# A helical minibinder against a bacterial ankyrin repeat protein

The site on this bacterial ankyrin repeat domain-containing protein poses a mixed chemical problem. Tryptophan rings lie among polar loops, next to a helix bearing both positive and negative charges. A binder has to cover the nonpolar surfaces while finding partners for the polar groups it takes out of water.

Target sequence: MASKRVTRAHLKLAVENEQWDLLDRLLEVDRTHMNDPSYFTDTWGEWWGLLMECIRRDREDGVRILLKHGADRNMGNLGDCIPESPLEAAAEKKEILALLKNEKASEYRRKTDPPLPEPNAGDQRVNGQGQIAEETGLLFQMEGLE

Starting minibinder: QRYSRFELKRVMDEALEEGKEIFLKNGKITDEEIKRLIKKYGLSYYEILFTQQLATDIEEIELQRQ

Nothing here has been assayed: every structure and every effect on binding is a model's prediction. Each variant is made from the running best and compared with it.

## The two contact helices

At the start, binder helix 1 lies against target Trp44 and Trp47. Binder helix 3 runs from target Trp47 and Ser38 to the helix carrying target Arg8 and Lys12.

In the Q1S/R5P/Q52P variant, the predicted interaction with the target is greatly strengthened. Binder position 1 makes no lasting contact as either residue. In helix 1, Pro5 keeps Arg5's contact with target Asp80 but gives up target Trp44, including a hydrogen bond to its backbone. In helix 3, Pro52 still meets target Asp36 but lacks Gln52's hydrogen bond to target Ser38.

The binder shifts. Its Leu49 gains a backbone hydrogen bond to target Ser38 and reaches target Leu78, and its Ala55 meets target Arg8, while its Gln53 slips away from target Trp47. Proline restricts the backbone and may favor this seating, though no single substitution can be credited. This variant becomes the running best.

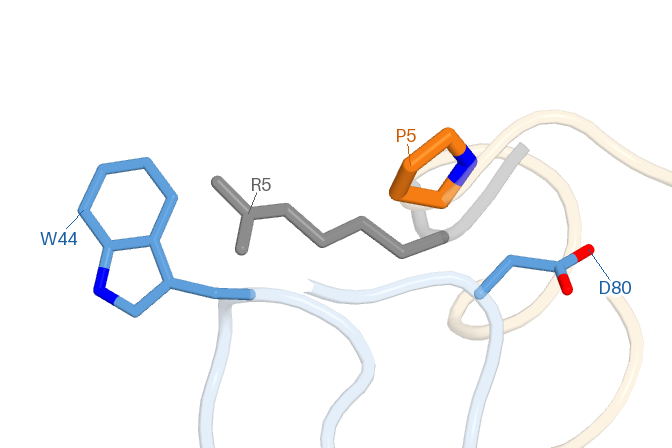
R5P near target Trp44 and Asp80, with the old binder laid onto the new pose; the old side chain is gray, the new one orange and target residues blue. In every panel, a dashed line is a polar contact in that particular model; the text follows the consensus of the predictions, so the two can differ.

## Helix 3 beside target Ser38 and Arg8

L49V is predicted to weaken binding to the target. Like leucine, binder Val49 touches target Ser38, Trp47 and Leu78 and keeps the backbone hydrogen bond to Ser38. The pose moves, and the backbone of binder Gln53 also bonds to that serine. These contacts do not explain the decline, although the shorter, beta-branched valine may fill the space less well.

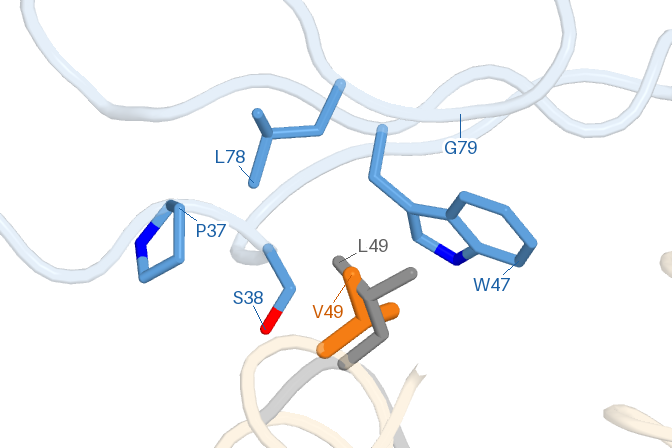
L49V among target Pro37, Ser38, Trp47, Leu78 and Gly79.

The binder is changed by L49G, and what follows for predicted binding is severe impairment. The model no longer places the binder reliably. Glycine removes the side chain that spans target Trp47 and Leu78, and it also loosens helices. Together with the valine result, this suggests that the position needs leucine's nonpolar reach.

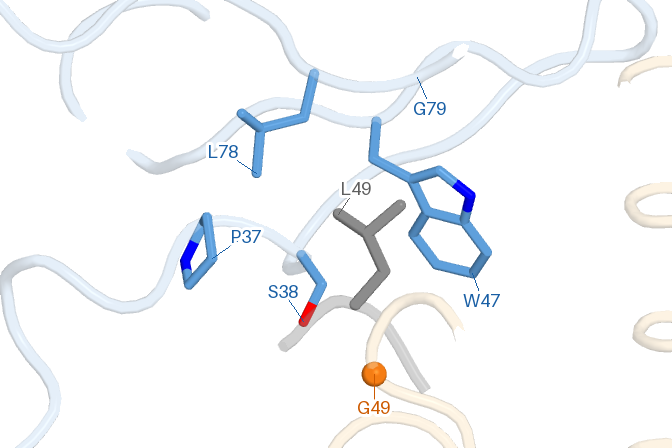
L49G among target Pro37, Ser38, Trp47, Leu78 and Gly79.

Computed binding after A55S deteriorates sharply. Binder Ala55 rests against target Arg8, whereas serine only grazes it in a shifted pose. Arginine has a hydrocarbon stem below its charged tip, and a methyl group may suit this contact better than a hydroxyl that is costly to remove from water.

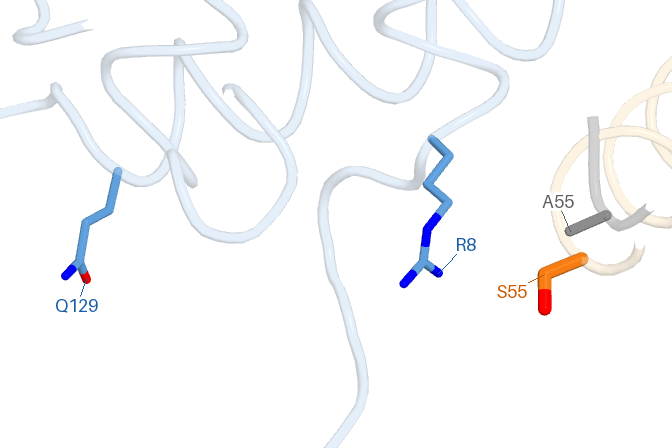
A55S beside target Arg8 and Gln129.

In the M12R/A55V/E60W variant, the modelled interaction is greatly weakened, and no dependable complex emerges. In the running best, binder Met12 of helix 1 touches target Trp47, Ala55 meets target Arg8, and Glu60 of helix 3 forms a salt bridge with target Lys12. The variant adds charge at the first site, adds bulk at the second and removes charge at the third. Any of these could contribute.

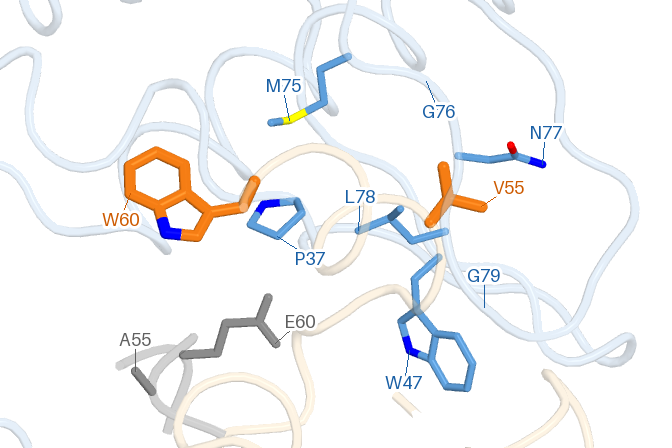
E60W and A55V, with the variant laid onto the earlier pose and target Pro37, Trp47, Leu78 and Gly79 among the residues drawn.

## The binder's C-terminus and the face toward target Trp47

Q66R is expected to weaken binding considerably. The binder's terminal Gln66 only brushes target Asn120 and Glu143, and arginine only brushes target Glu135. The pose changes, but such faint contacts do not account for so large an effect.

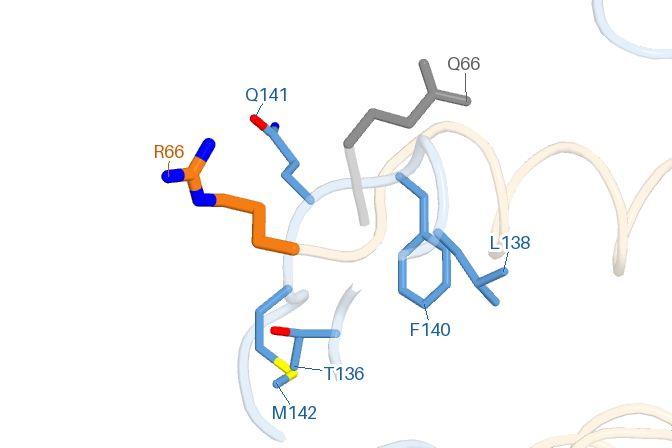
Q66R near target Thr136, Leu138, Phe140, Gln141 and Met142, with the old binder laid onto the new pose.

With L8Q, what follows for computed binding is a large impairment, and the binder's placement becomes uncertain. Binder Leu8, in helix 1, lies against target Trp47 and Asp80. Glutamine is similar in size but ends in an amide that needs hydrogen-bond partners, so the likely cost is the loss of nonpolar cover for the tryptophan.

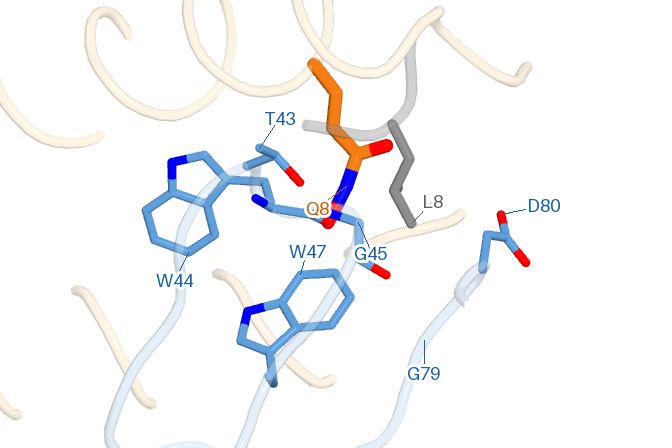
L8Q among target Thr43, Trp44, Gly45, Trp47, Gly79 and Asp80.

Predicted binding after K9S/Q53L/L63E deteriorates markedly, leaving no trustworthy arrangement. Binder Lys9 of helix 1 extends over target Thr41, Gly45 and Trp47, a reach that serine lacks. In helix 3, leucine replaces a Gln53 that only skims target Ser38 and Trp47, and glutamate puts a charge where Leu63 meets target His10. The three effects cannot be separated.

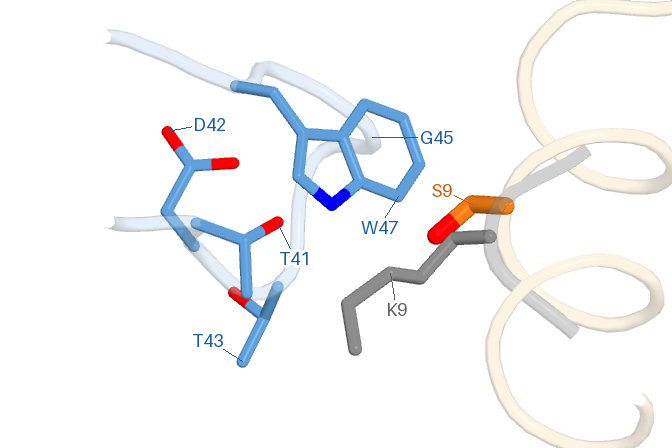
K9S near target Thr41, Asp42, Thr43, Gly45 and Trp47, with the variant laid onto the earlier pose.

## The middle of helix 3 and its neighbors

In the Q53A variant, the predicted interaction is strengthened. Binder Gln53 makes only glancing contact with target Ser38 and Trp47, whereas Ala53, in an adjusted pose, forms a backbone hydrogen bond to Ser38. A small, helix-favoring residue plausibly lets the main chain settle against this target loop. The bond alone is probably not the whole explanation, since it also appears with L49V. Q53A joins the running best.

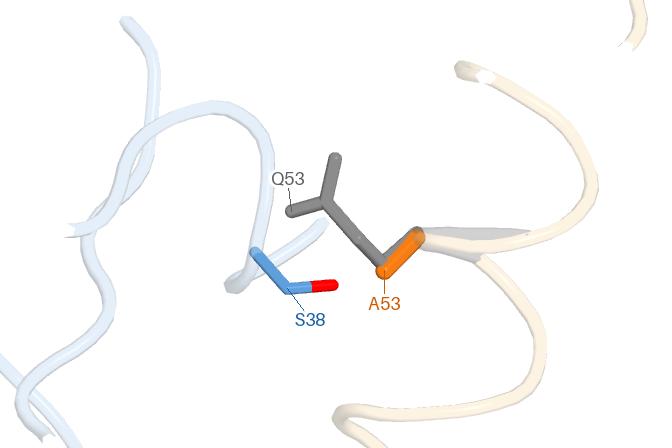
Q53A beside target Ser38, with the old binder laid onto the new pose.

T56Q weakens modelled binding. Binder Thr56 leans on target Arg8. The longer glutamine keeps that contact, reaches target Tyr39 and hydrogen-bonds to its backbone. As the pose moves, binder Pro52 also meets target Arg8, but binder Leu49 loses its packing against target Ser38. Binder Glu60 loses its packing against target Lys12, along with an unfavorable approach to target Glu16. The added hydrogen bond apparently does not repay the altered seating.

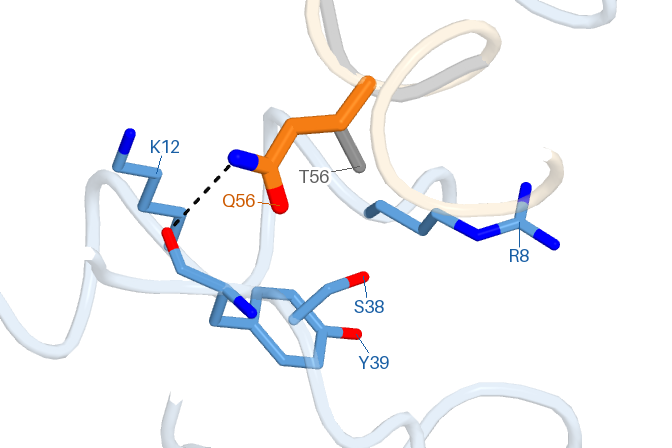
T56Q among target Arg8, Lys12, Ser38 and Tyr39, with the old binder laid onto the new pose.

The binder is changed by P5H/L49T/E60Y, and the predicted consequence is heavy impairment. In a shifted pose, binder His5 adds target Trp44 to the Asp80 contact. Binder Tyr60 trades the salt bridge for a hydrogen bond to target Glu16 and lies against target Lys12 and Leu13. Binder Thr49 retains target Ser38 and Trp47 but loses Pro37 and Leu78. That loss fits the other shortened side chains at position 49, although its share is not isolated.

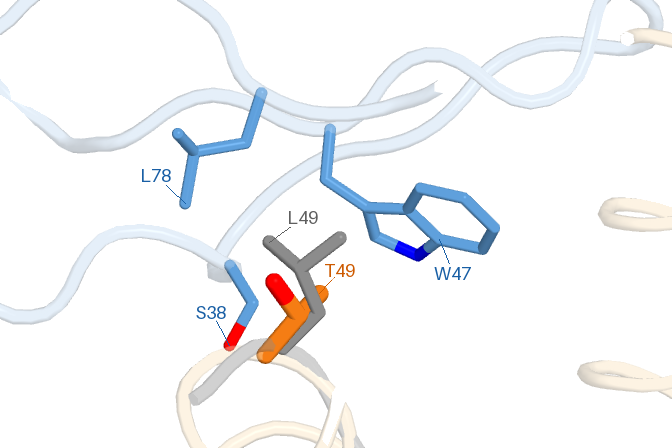
L49T beside target Ser38, Trp47 and Leu78, with the old binder laid onto the new pose.

Expected binding after L8W/A53Y/T56D deteriorates steeply, and the model finds no convincing fit. Large rings replace binder Leu8, against target Trp47 and Asp80, and binder Ala53, whose backbone bonds to target Ser38. Crowding is a reasonable suspicion. Aspartate in place of binder Thr56 might pair with target Arg8, but any such benefit is hidden in this combination.

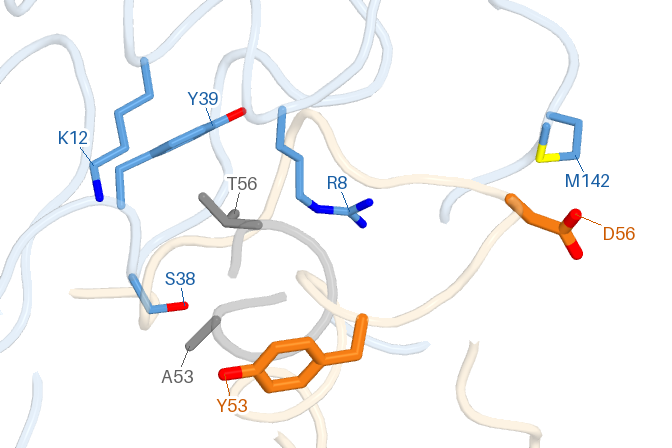
T56D and A53Y near target Arg8, Lys12, Ser38 and Tyr39, with the variant laid onto the earlier pose.

## The target's basic helix and tryptophan patch

In the Y3K/Y45N/E60W variant, the computed interaction is much weakened. Of the two binder loop tyrosines, Tyr3 only grazes target Asp80 and Tyr45 has no stable contact. None of the three new residues holds on to the target. The salt bridge to target Lys12 disappears, and binder Lys9 leaves target Thr43 as the pose changes. The tyrosines might also support the binder's own fold, so the cause remains open.

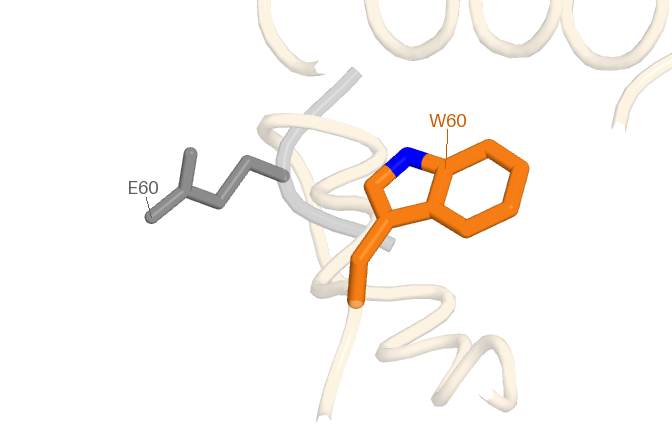
E60W, with the old binder laid onto the new pose and no target residue close enough to be drawn.

E59H is predicted to weaken binding drastically, leaving the binder without a well-defined position. Binder Glu59, in helix 3, touches target Thr7, forms a salt bridge with Arg8 and hydrogen-bonds to the backbone of Arg8 and Ala9. A carboxylate suits this spot, since the first turn of a helix typically offers unpaired amide hydrogens. Largely neutral histidine is unlikely to satisfy both these and the arginine.

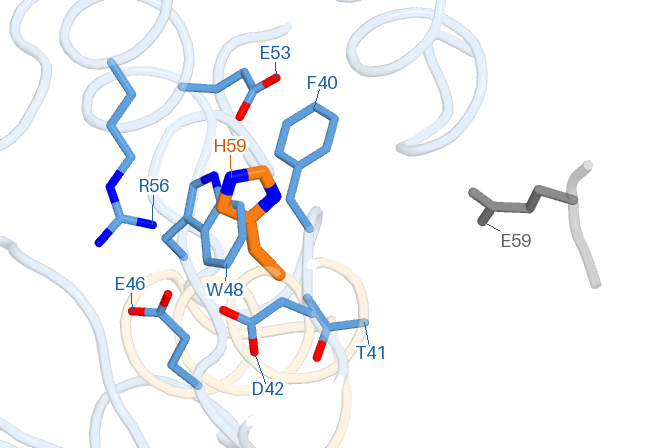
E59H, with the variant laid onto the earlier pose and target Phe40, Thr41, Asp42 and Trp48 among the residues drawn.

What follows from P5W/L49F/E60R is a large impairment of modelled binding, with no reliable docking. Aromatic rings replace binder Pro5, beside target Asp80, and binder Leu49, fitted among target Pro37, Ser38, Trp47 and Leu78. Arginine in place of binder Glu60 would face the like charge of target Lys12. Crowding and repulsion are both plausible, but neither is tested alone.

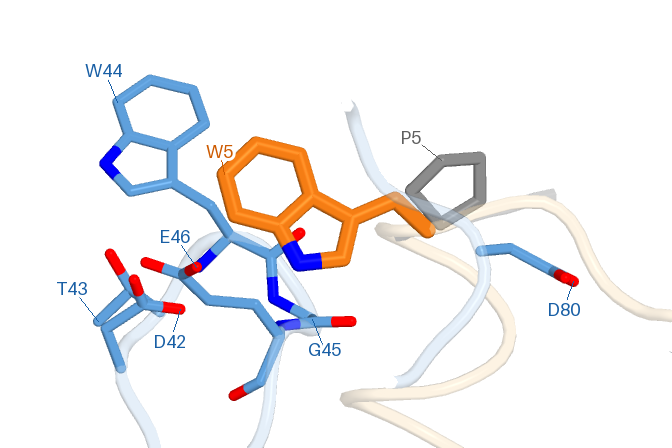
P5W near target Trp44, Gly45 and Asp80, with the variant laid onto the earlier pose.

Predicted binding after F6Y/K9Y/M12L deteriorates greatly, and the complex becomes poorly defined. All three substitutions lie in helix 1. Binder Phe6 contacts target Trp44, and binder Met12 contacts target Trp47. Binder Lys9 lays its stem over target Thr43, Gly45 and Trp47 and hydrogen-bonds to the backbone of Asp42. A rigid tyrosine may be unable to copy that arrangement, though the two milder substitutions could also matter.

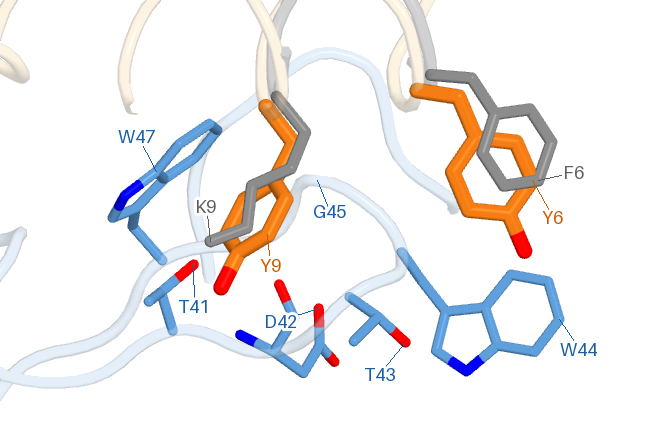
K9Y and F6Y near target Asp42, Thr43, Trp44, Gly45 and Trp47, with the variant laid onto the earlier pose.

In the A53V variant, the expected interaction is severely weakened, and the binder cannot be placed with assurance. Binder Ala53 brings its backbone up to target Ser38. Valine branches right beside the main chain and may obstruct that approach. Glutamine is longer but unbranched at that point, which could explain why it still allows a defined complex.

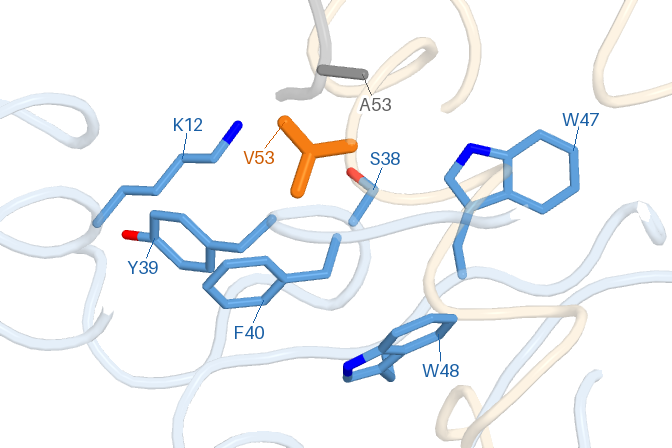
A53V near target Ser38, Tyr39, Phe40 and Trp47, with the variant laid onto the earlier pose.

## Polar contacts with target Lys12 and Asp80

E60D leaves predicted binding essentially unchanged. Binder Glu60 pairs with target Lys12 but also sits close to the like-charged target Glu16. The shorter aspartate does neither and merely brushes target Ala9, while binder Lys9 loses target Thr43 in the shifted pose. Lost attraction and relieved repulsion may cancel. The salt bridge thus seems dispensable, and its loss alone is unlikely to explain the earlier declines involving position 60. The running best keeps Glu60.

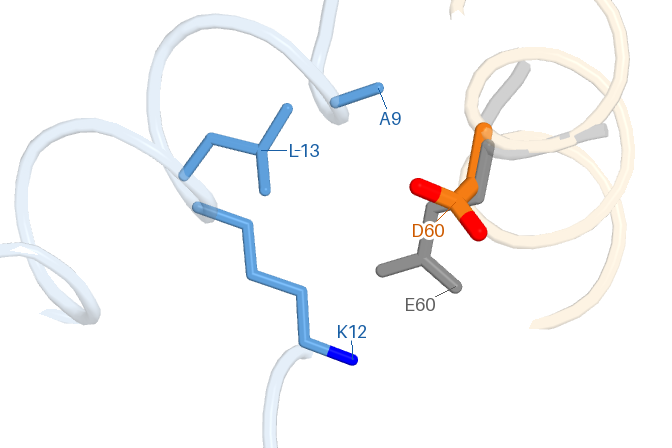
E60D beside target Ala9, Lys12 and Leu13.

The binder is changed by Y46H, with no net effect on computed binding. Binder Tyr46, in a loop, lies against target Asp80 and hydrogen-bonds to it, whereas histidine makes only slight contact. The pose again moves, and binder Lys9 again leaves target Thr43. Water may readily replace this hydrogen bond, so that little is lost. Tyr46 is retained.

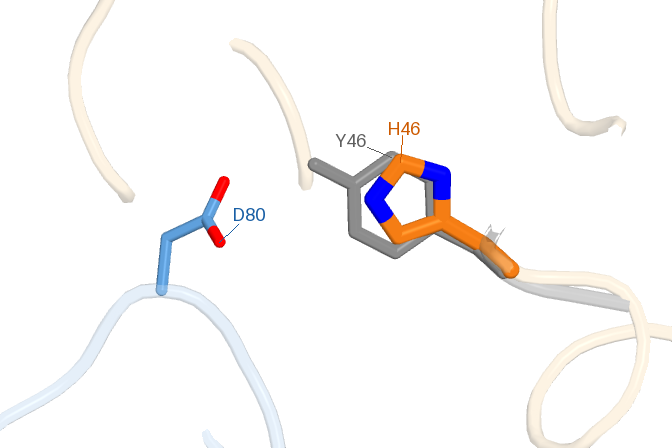
Y46H beside target Asp80, with the old binder laid onto the new pose.

## What this target asks of a binder

The best design overall carries Q1S/R5P/Q52P/Q53A. It is predicted to bind far better than the starting minibinder, and its interface is modelled with confidence.

Final sequence: SRYSPFELKRVMDEALEEGKEIFLKNGKITDEEIKRLIKKYGLSYYEILFTPALATDIEEIELQRQ

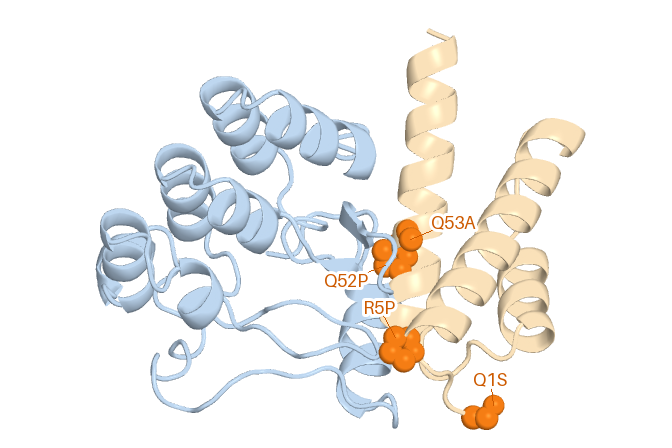
The whole final complex, with the target pale blue, the binder pale orange and the side chains that differ from the start as orange spheres.

The predictions favor nonpolar cover for target Trp47, supplied by binder Leu8 and Leu49. Binder Phe6, Lys9 and Met12 complete the patch over the two target tryptophans, though none is tested alone. Along helix 3, they favor compact residues: Ala53 at target Ser38, and Ala55 and Thr56 at target Arg8. Binder Pro5 and Pro52 are supported only as a group with Ser1.

Among the binder's polar contacts, the predictions most clearly favor the Glu59 carboxylate against target Arg8 and the neighboring backbone. Binder positions 46 and 60 are more forgiving, accepting histidine and aspartate respectively.

They disfavor a polar residue at binder position 8 or 55, a shorter one at 49, branching near the backbone at 53, a longer one at 56, histidine at 59 and, for unclear reasons, arginine at 66. On this site, close seating of the helices appears to matter more than an extra side-chain hydrogen bond.